# Fitting a minibinder to a PaREP1 family protein

The binder covers a mostly helical surface of its target, a PaREP1 family protein from Sulfolobaceae, where tyrosines and leucines lie among charged side chains. All structures and binding effects described here come from calculation rather than experiment.

Target sequence: MSLSLQPSGMKTLTEIEFADFYFDKAEKEEDLREKAEMLYEVVNLGLKALAEYFGFEEGSRSEIALRLSDILGEWVEDAWNLALSLHYYIYVEGIVDEEYINEAEKRVEEFIKNVKEAIYD

Starting binder, 70 residues: NDDDFDLFDLTEKELANLLKSAKKIVKSIVDRYKASGDKEKAIAFLRGYGKLVNSEEMKEFLKELIKELQ

The predicted pose of the binder on its target:
């Protein structure tokens, strides 16, 4: 009768939907600091989706990204290190560079496509 | 917890990895300018970015890229 839900899959789909939402906002955002924050959140949500889907939810986000990279490829760890660099420059060095952030946007777009391919088939 | 990340508590390895990623981004920007024949724009970007960064490792990387373009 009523089918049991797939608990791990429901949160994953929601995280992907939010990642898409934040990426669409980031593309339209003119405030570079806010754009960088949205791009960071896209990567964070995508990493959460992968971690939940593959069952690697323990440890720091850096440790999770490394483990996921072992089975999915370097693109996972590359995206996480990119996200860290966005936060590092904004909050530690106080740097907001348009060309850097626009290039990061291209890499984050590729990351989201890869997340969807890894989860949706 | 995902929101508890503290950028001031980055491990040495995490800092090295994020700087490696930052170098890849800079290199991608330079390569795009080179592909379009705009070496002068690549150098201007590198010089402008170099004035903003505080990391000596990044400053040296940017100087090396400028030398390769000249």
């Amino acid at each position: 009768m009523s089918l049991s839900l797939q608990p791990s899959g429901m949160k994953t789909l929601t995280e992907i939907e939010f990642a898409d939402f934040y990426f669409d906002k980031a593309e339209k955002e003119e405030d570079l600091r806010e754009k960088a924050e949205m791009l960071y959140e896209v990567v964070n949500l995508g990493l959460k989706a992968l971690a939940e889907y593959f069952g690697f939810e323990e440890g720091s986000r850096s440790e999770i990204a490394l483990r996921l990279s072992d089975i999915l490829g370097e693109w996972v760890e590359d995206a996480w290190n990119l996200a860290l660099s966005l936060h590092y420059y904004i909050y530690v060095e106080g740097i907001v560079d348009e060309e850097y952030i626009n290039e990061a946007e291209k890499r984050v777009e590729e990351f989201i496509k890869n997340v969807k391919e890894a989860i949706y088939d | 917890n995902d929101d508890d990340f503290d950028l001031f508590d980055l491990t040495e390895k995490e800092l090295a990895n994020l700087l490696k990623s930052a170098k890849k981004i800079v290199k991608s920007i330079v390569d795009r300018y080179k592909a379009s024949g705009d070496k002068e724009k690549a150098i201007a970007f590198l010089r402008g970015y170099g004035k903003l960064v505080n990391s000596e490792e990044m400053k040296e990387f940017l100087k090396e890229l400028i030398k390769e373009l000249q």

Each variant is compared with the template, the best design so far. Swaps always refer to the binder.

## Variant 1

What do p.Leu10Gln, p.Leu15Ala and p.Ile25Tyr do together?

Prediction: Binding is far weaker, with no reliable pose. In the template, loop residue Leu10 grazes the target, while in helix 1 Leu15 rests on target Tyr88 and Ile25 on target Leu82, Tyr100, Glu103 and Arg107. Tyrosine may crowd that site, but no swap is tested separately here.

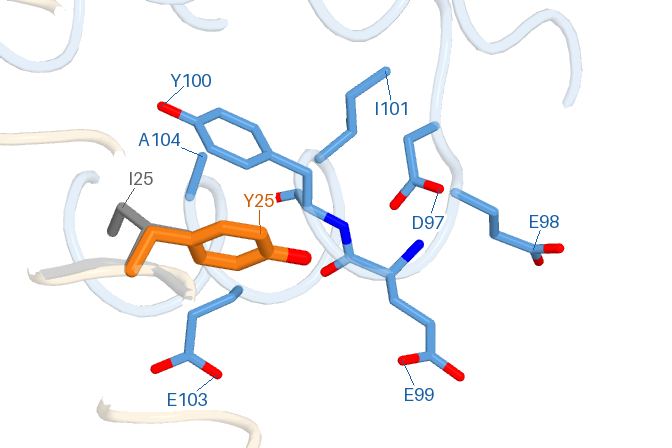
p.Ile25Tyr laid onto the template's pose near target Tyr100 and Glu103, with the old side chain gray, the new orange and target residues blue. Dashes in these pictures mark polar contacts in a single prediction; the text goes by what most predictions agree on, which may be fewer bonds.

## Variant 2

How does p.Ser28Gly in helix 1 fare?

Prediction: It is expected to enhance affinity. Serine touches target Glu103 and hydrogen-bonds to Arg107, whereas glycine hardly reaches either. Binder Arg32 gains packing against target Glu103, so the freed space may help the helix settle. This becomes the template.

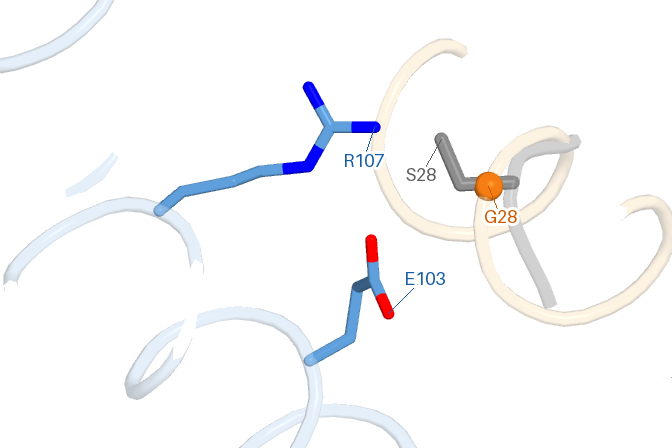
p.Ser28Gly beside target Glu103 and Arg107.

## Variant 3

What follows from p.Asn17Asp, p.Lys24Arg and p.Phe45Gln?

Prediction: The calculation strongly disfavors them and finds no dependable pose. In the template, Asn17 brushes target Glu77 and Asn81, Lys24 pairs with target Asp78, and Phe45 lies against target Glu99. Added negative charge or lost aromatic packing could contribute.

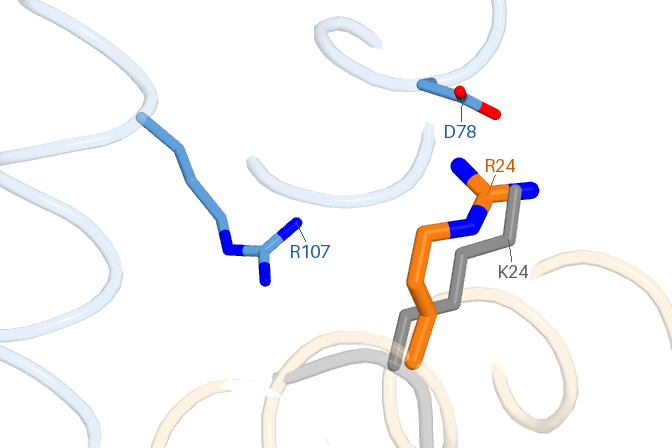
p.Lys24Arg laid onto the template's pose near target Asp78 and Arg107.

## Variant 4

What is the effect of p.Glu14Ser in helix 1?

Prediction: It is predicted to diminish binding sharply, leaving the pose uncertain. Glutamate packs against target Ser62 and hydrogen-bonds to it. Serine may be too short to span that gap.

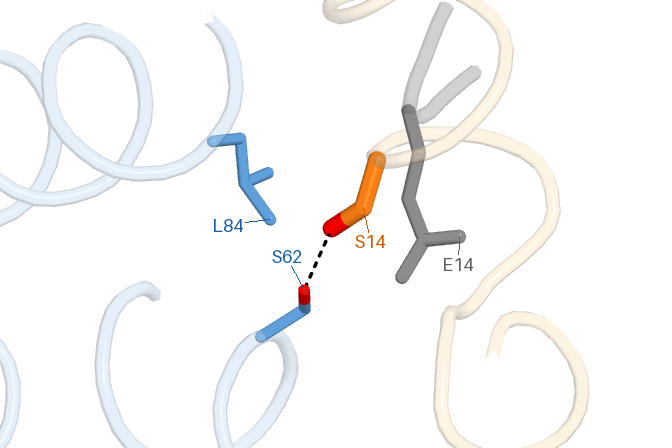
p.Glu14Ser near target Ser62 and Leu84.

## Variant 5

How does p.Arg32Tyr, late in helix 1, compare?

Prediction: This is a much poorer predicted binder, lacking a trustworthy pose. Arginine forms a salt bridge with target Glu103, despite the like charge of target Lys106 nearby. Tyrosine cannot supply that pairing, a plausible cause.

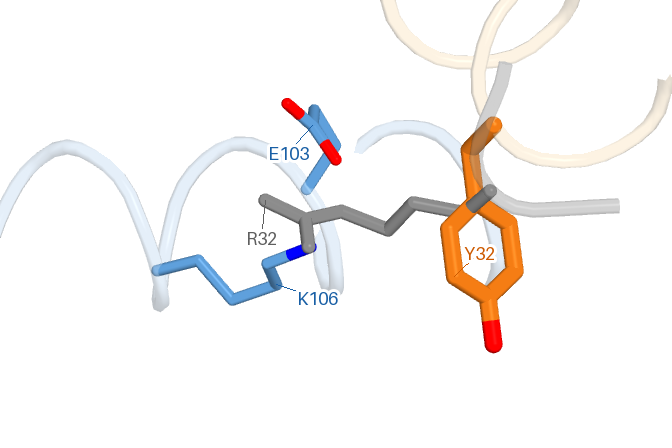
p.Arg32Tyr beside target Glu103 and Lys106.

## Variant 6

What happens with p.Ser21Gln, p.Ile29His and p.Tyr49Lys?

Prediction: The trio is expected to reduce affinity greatly, and no convincing pose emerges. In the template, Ser21 hydrogen-bonds to the backbone of target Leu82, Ile29 meets target Glu99 and Glu103, and Tyr49 covers target Asp97 and Tyr100. Any of these fits could be disturbed.

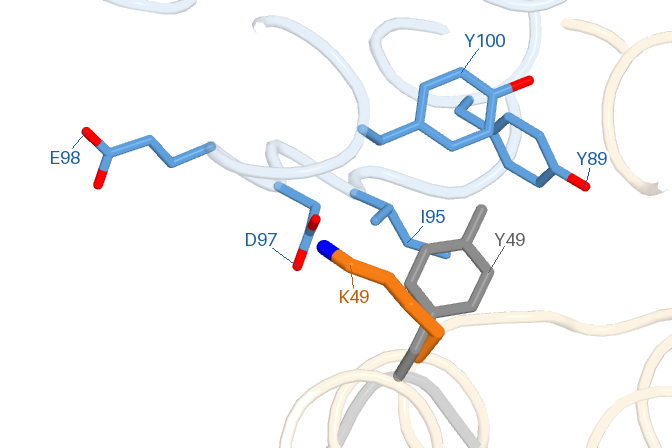
p.Tyr49Lys laid onto the template's pose near target Ile95, Asp97 and Tyr100.

## Variant 7

What does p.Ile29Leu in helix 1 do?

Prediction: Binding is much weaker. Both isomers lie against target Glu99 and Glu103, so the contacts do not explain the drop. Isoleucine's branch next to the backbone may suit the space better.

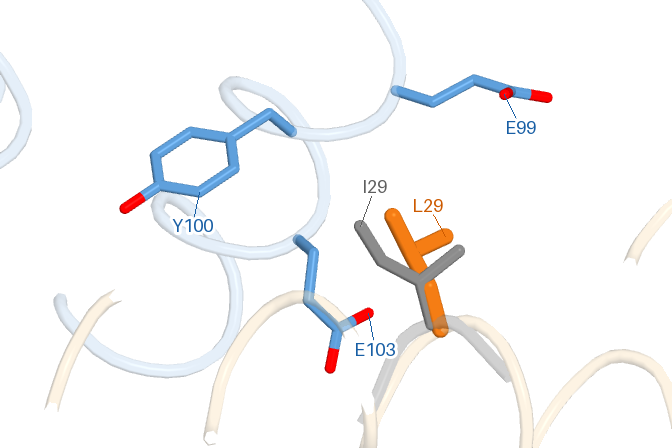
p.Ile29Leu beside target Glu99, Tyr100 and Glu103.

## Variant 8

How does p.Ser21Glu, midway along helix 1, fare?

Prediction: It is heavily disfavored by the calculation, with no reliable pose. Serine fits against target Asn81 and hydrogen-bonds to the Leu82 backbone. Both glutamate and the glutamine of variant 6 are longer, suggesting limited room.

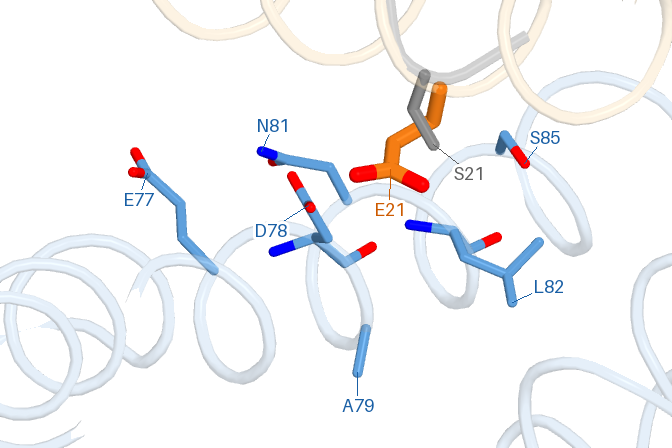
p.Ser21Glu laid onto the template's pose near target Asp78, Asn81 and Leu82.

## Variant 9

What is the effect of p.Ile25Val?

Prediction: The swap is predicted to boost binding. Valine keeps target Tyr100 and Glu103 but draws back from Leu82 and Arg107. Elsewhere, binder Leu7 gains target Tyr88 and binder Lys24 pairs with target Glu74, although binder Glu14 loses its hydrogen bond. The smaller side chain may let the helix seat better. This is the new template.

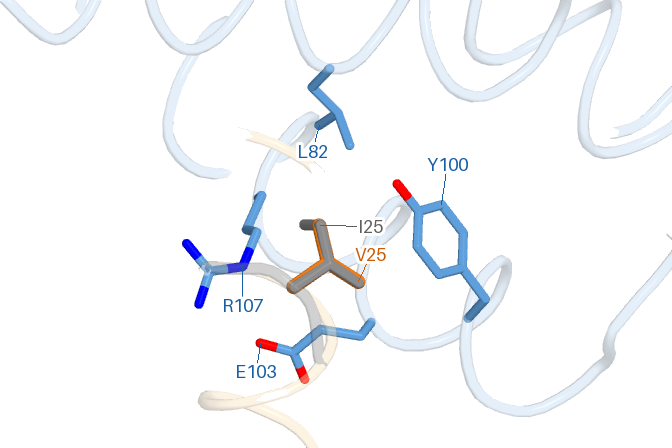
p.Ile25Val among target Leu82, Tyr100, Glu103 and Arg107.

## Variant 10

What follows from p.Leu52Lys in helix 2?

Prediction: It gives a far poorer predicted binder with no settled pose. Leucine rests on target Ile95, a nonpolar contact that a charged side chain may replace badly in this template.

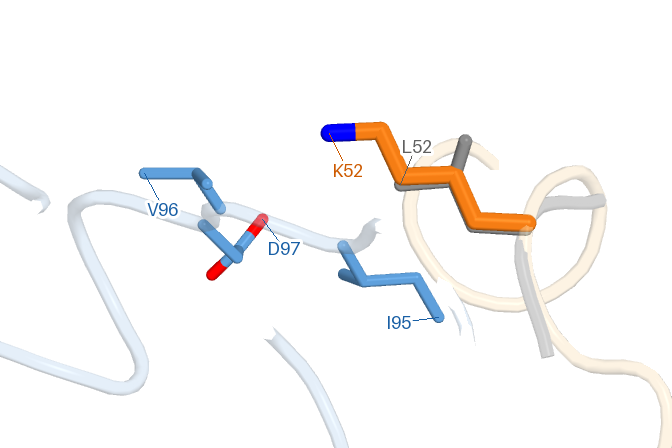
p.Leu52Lys laid onto the template's pose near target Ile95, Val96 and Asp97.

## Variant 11

How does p.Phe8Tyr in the opening loop compare?

Prediction: Binding is about the same. Phenylalanine leans on target Val92, while tyrosine only skims Tyr91 and Val92, suggesting that this contact matters little. The template stays.

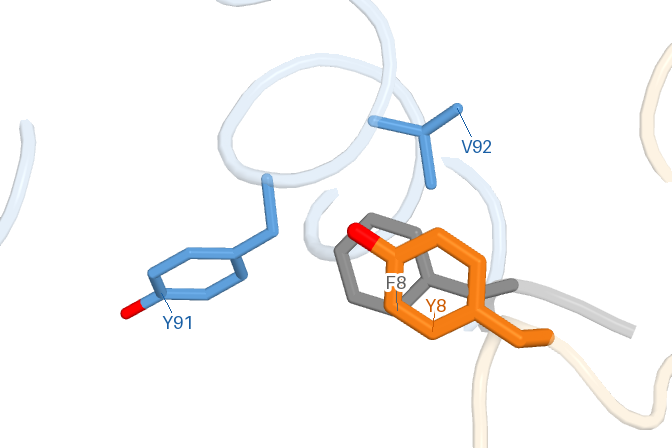
p.Phe8Tyr near target Tyr91 and Val92.

## Variant 12

What does p.Ile29Val do?

Prediction: Expected affinity hardly moves. Valine keeps target Glu99 and Glu103, and binder Val26 gains target Tyr100. Unlike leucine, valine shares isoleucine's branch next to the backbone, which may explain the tolerance. The swap is not kept.

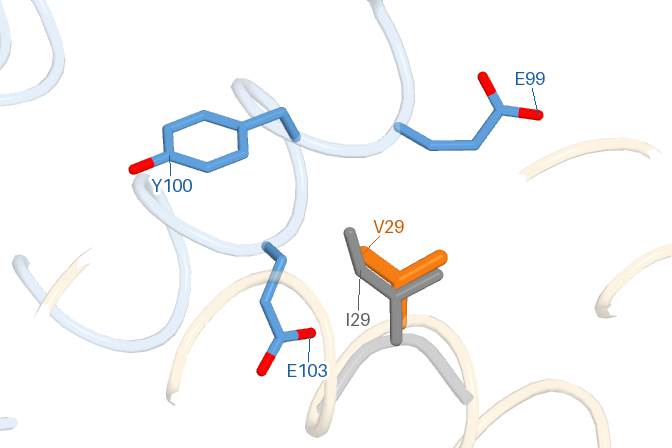
p.Ile29Val beside target Glu99, Tyr100 and Glu103.

## Variant 13

What happens with p.Phe45Gln alone, in helix 2?

Prediction: It is expected to reduce affinity steeply, with no dependable pose. The ring lies against target Glu99 and may also brace the binder's fold, roles that flexible, polar glutamine would fill poorly. This swap could suffice to explain variant 3.

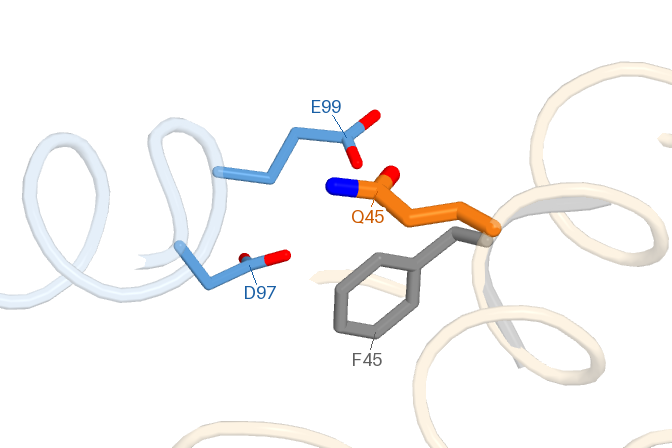
p.Phe45Gln laid onto the template's pose near target Asp97 and Glu99.

## Variant 14

How do p.Leu18Met, p.Ala22Gln and p.Lys24Ser in helix 1 fare?

Prediction: The calculation favors the combination. Flexible Met18 keeps leucine's contacts with target Leu84, Ser85 and Tyr88 and adds Tyr89. Gln22, like alanine, meets target Tyr89 and Tyr100. Ser24 gives up salt bridges to target Glu74 and Asp78 but adds a side-chain hydrogen bond to target Arg107.

Elsewhere, binder Glu14 regains target Ser62, and binder Leu52 loosens from target Ile95. No single swap can be credited, and all three enter the template.

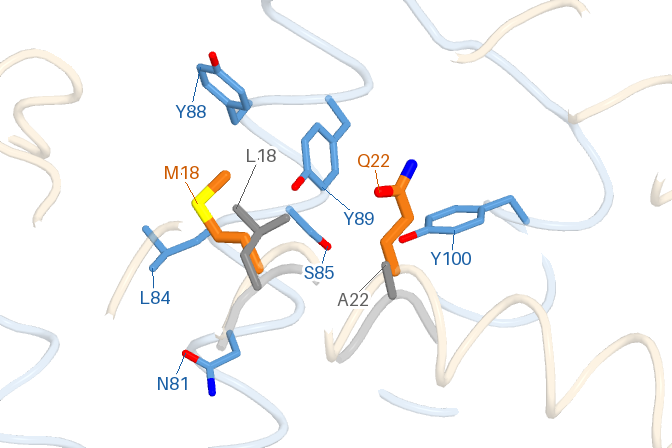
p.Leu18Met and p.Ala22Gln near target Leu84, Ser85, Tyr88, Tyr89 and Tyr100.

## Variant 15

What follows from p.Phe8Tyr, p.Tyr33Phe and p.Leu52Lys?

Prediction: Binding is essentially unchanged. Neither residue at position 8 holds the target steadily. Phe33 keeps tyrosine's packing against target Glu99 but loses the hydrogen bond. Lys52 pairs with target Asp97 and hydrogen-bonds to the Val96 backbone. Leucine has little contact to lose in this template, which may explain the contrast with variant 10. None is kept.

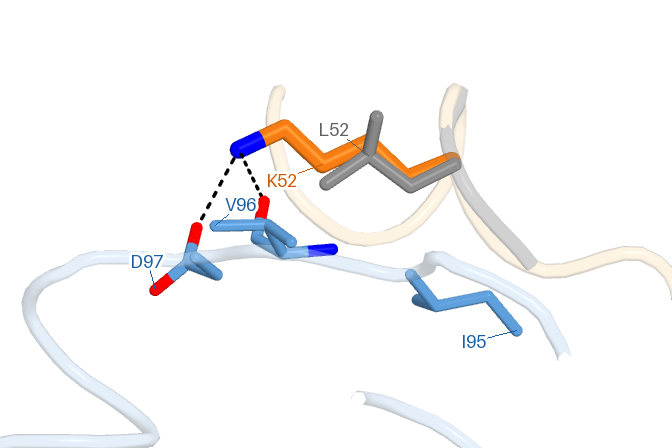
p.Leu52Lys beside target Ile95, Val96 and Asp97.

## Variant 16

What do p.Asp2Ser, p.Lys13Phe and p.Tyr33Ile do together?

Prediction: They are predicted to diminish binding greatly. None of the new residues holds the target steadily. Asp2 and Lys13 have only glancing contacts to lose, whereas Tyr33 packs and hydrogen-bonds with target Glu99. Losing that ring is a plausible but unisolated cause. Binder Asp3 also loses its salt bridge to target Arg61.

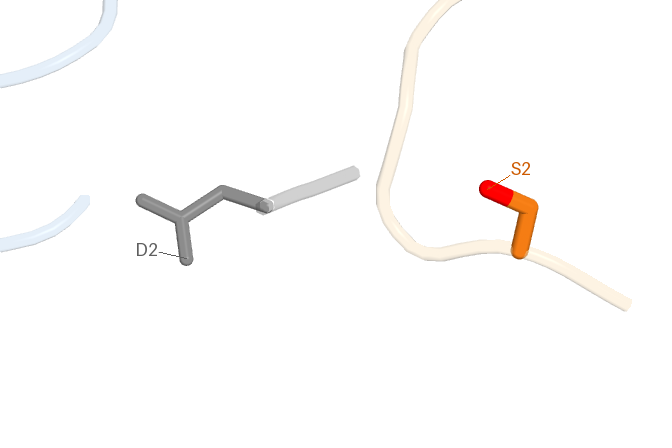
p.Asp2Ser, with the old binder laid onto the new pose and no target residue close enough to draw.

## Variant 17

How does p.Asp4Ala in the opening loop compare?

Prediction: The calculation has no real preference. Neither side chain makes lasting contact with the target, and the template stays.

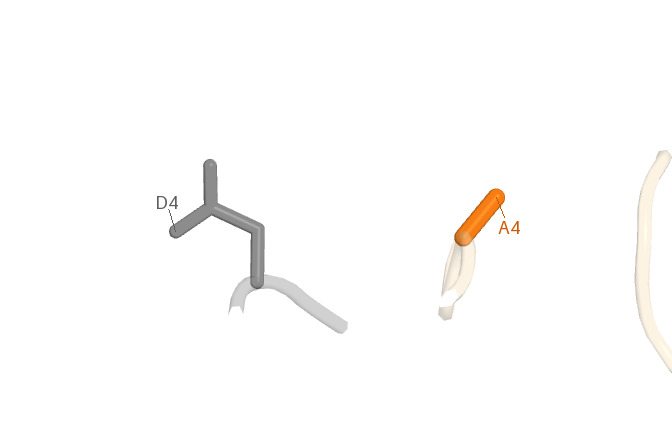
p.Asp4Ala, with the old binder laid onto the new pose and no target residue within drawing range.

## Variant 18

What is the effect of p.Phe5Met in the same loop?

Prediction: Expected affinity is about level. Phenylalanine nestles against target Trp80, Leu84 and His87, while methionine finds no steady contact, and binder Asp3 loses target Arg61. These losses do not explain the even result, unless the loop contributes little. The swap is not kept.

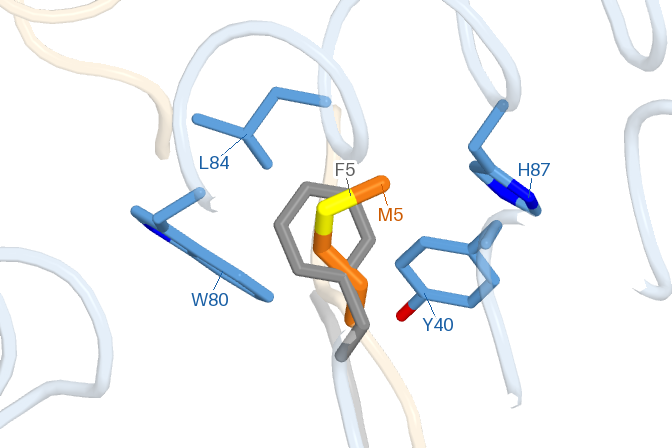
p.Phe5Met near target Tyr40, Trp80, Leu84 and His87.

## Variant 19

What happens with p.Leu15Ala alone?

Prediction: Binding stays much the same. In this template, leucine and alanine both merely graze target Tyr89, so little seems at stake. This hints that the other swaps drive variant 1, though its template differs. Leucine stays.

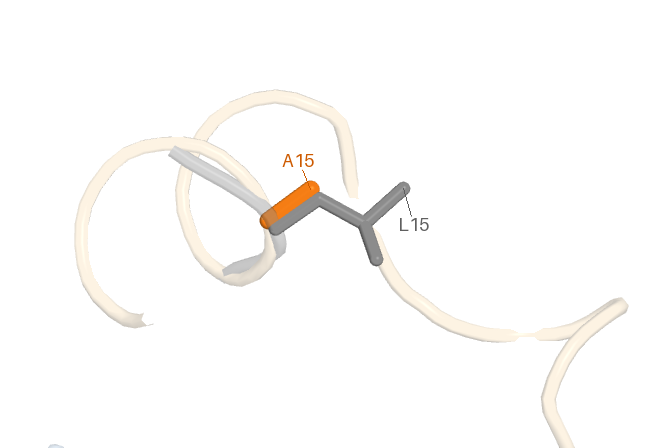
p.Leu15Ala, with no target residue near enough to draw.

## The best design

Variant 14 is the best overall and a far better predicted binder than the start, with a confidently modelled interface. It carries p.Leu18Met, p.Ala22Gln, p.Lys24Ser, p.Ile25Val and p.Ser28Gly.

Final binder: NDDDFDLFDLTEKELANMLKSQKSVVKGIVDRYKASGDKEKAIAFLRGYGKLVNSEEMKEFLKELIKELQ

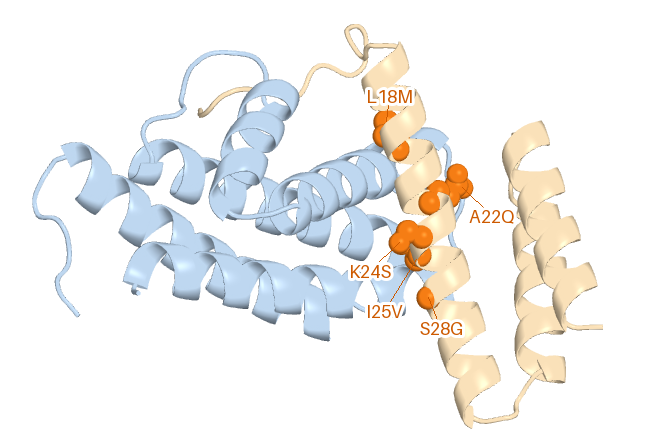
The final complex, with the target pale blue, the binder pale orange and side chains that differ from the start as orange spheres.

## What this target wants

The predictions favor a closely fitted helix 1, with small binder residues at Ser21, Val25 and Gly28 and isoleucine or valine at 29. Binder Glu14 reaches target Ser62, and positively charged Arg32 pairs with target Glu103. Met18, Gln22 and Ser24 are favored as a set, meeting target Tyr88, Tyr89, Tyr100 and Arg107.

Binder rings at 33, 45 and 49 cover target Asp97, Glu99 and Tyr100, although only Phe45 is tested alone. Positions 4, 5, 8 and 15 tolerate the swaps tried, while lysine at 52 depends on context.

The calculations argue against long side chains at binder position 21, serine at 14, leucine at 29, tyrosine at 32 and glutamine at 45. They also suggest, from combined swaps only, avoiding bulk at 25 and keeping the ring at 33.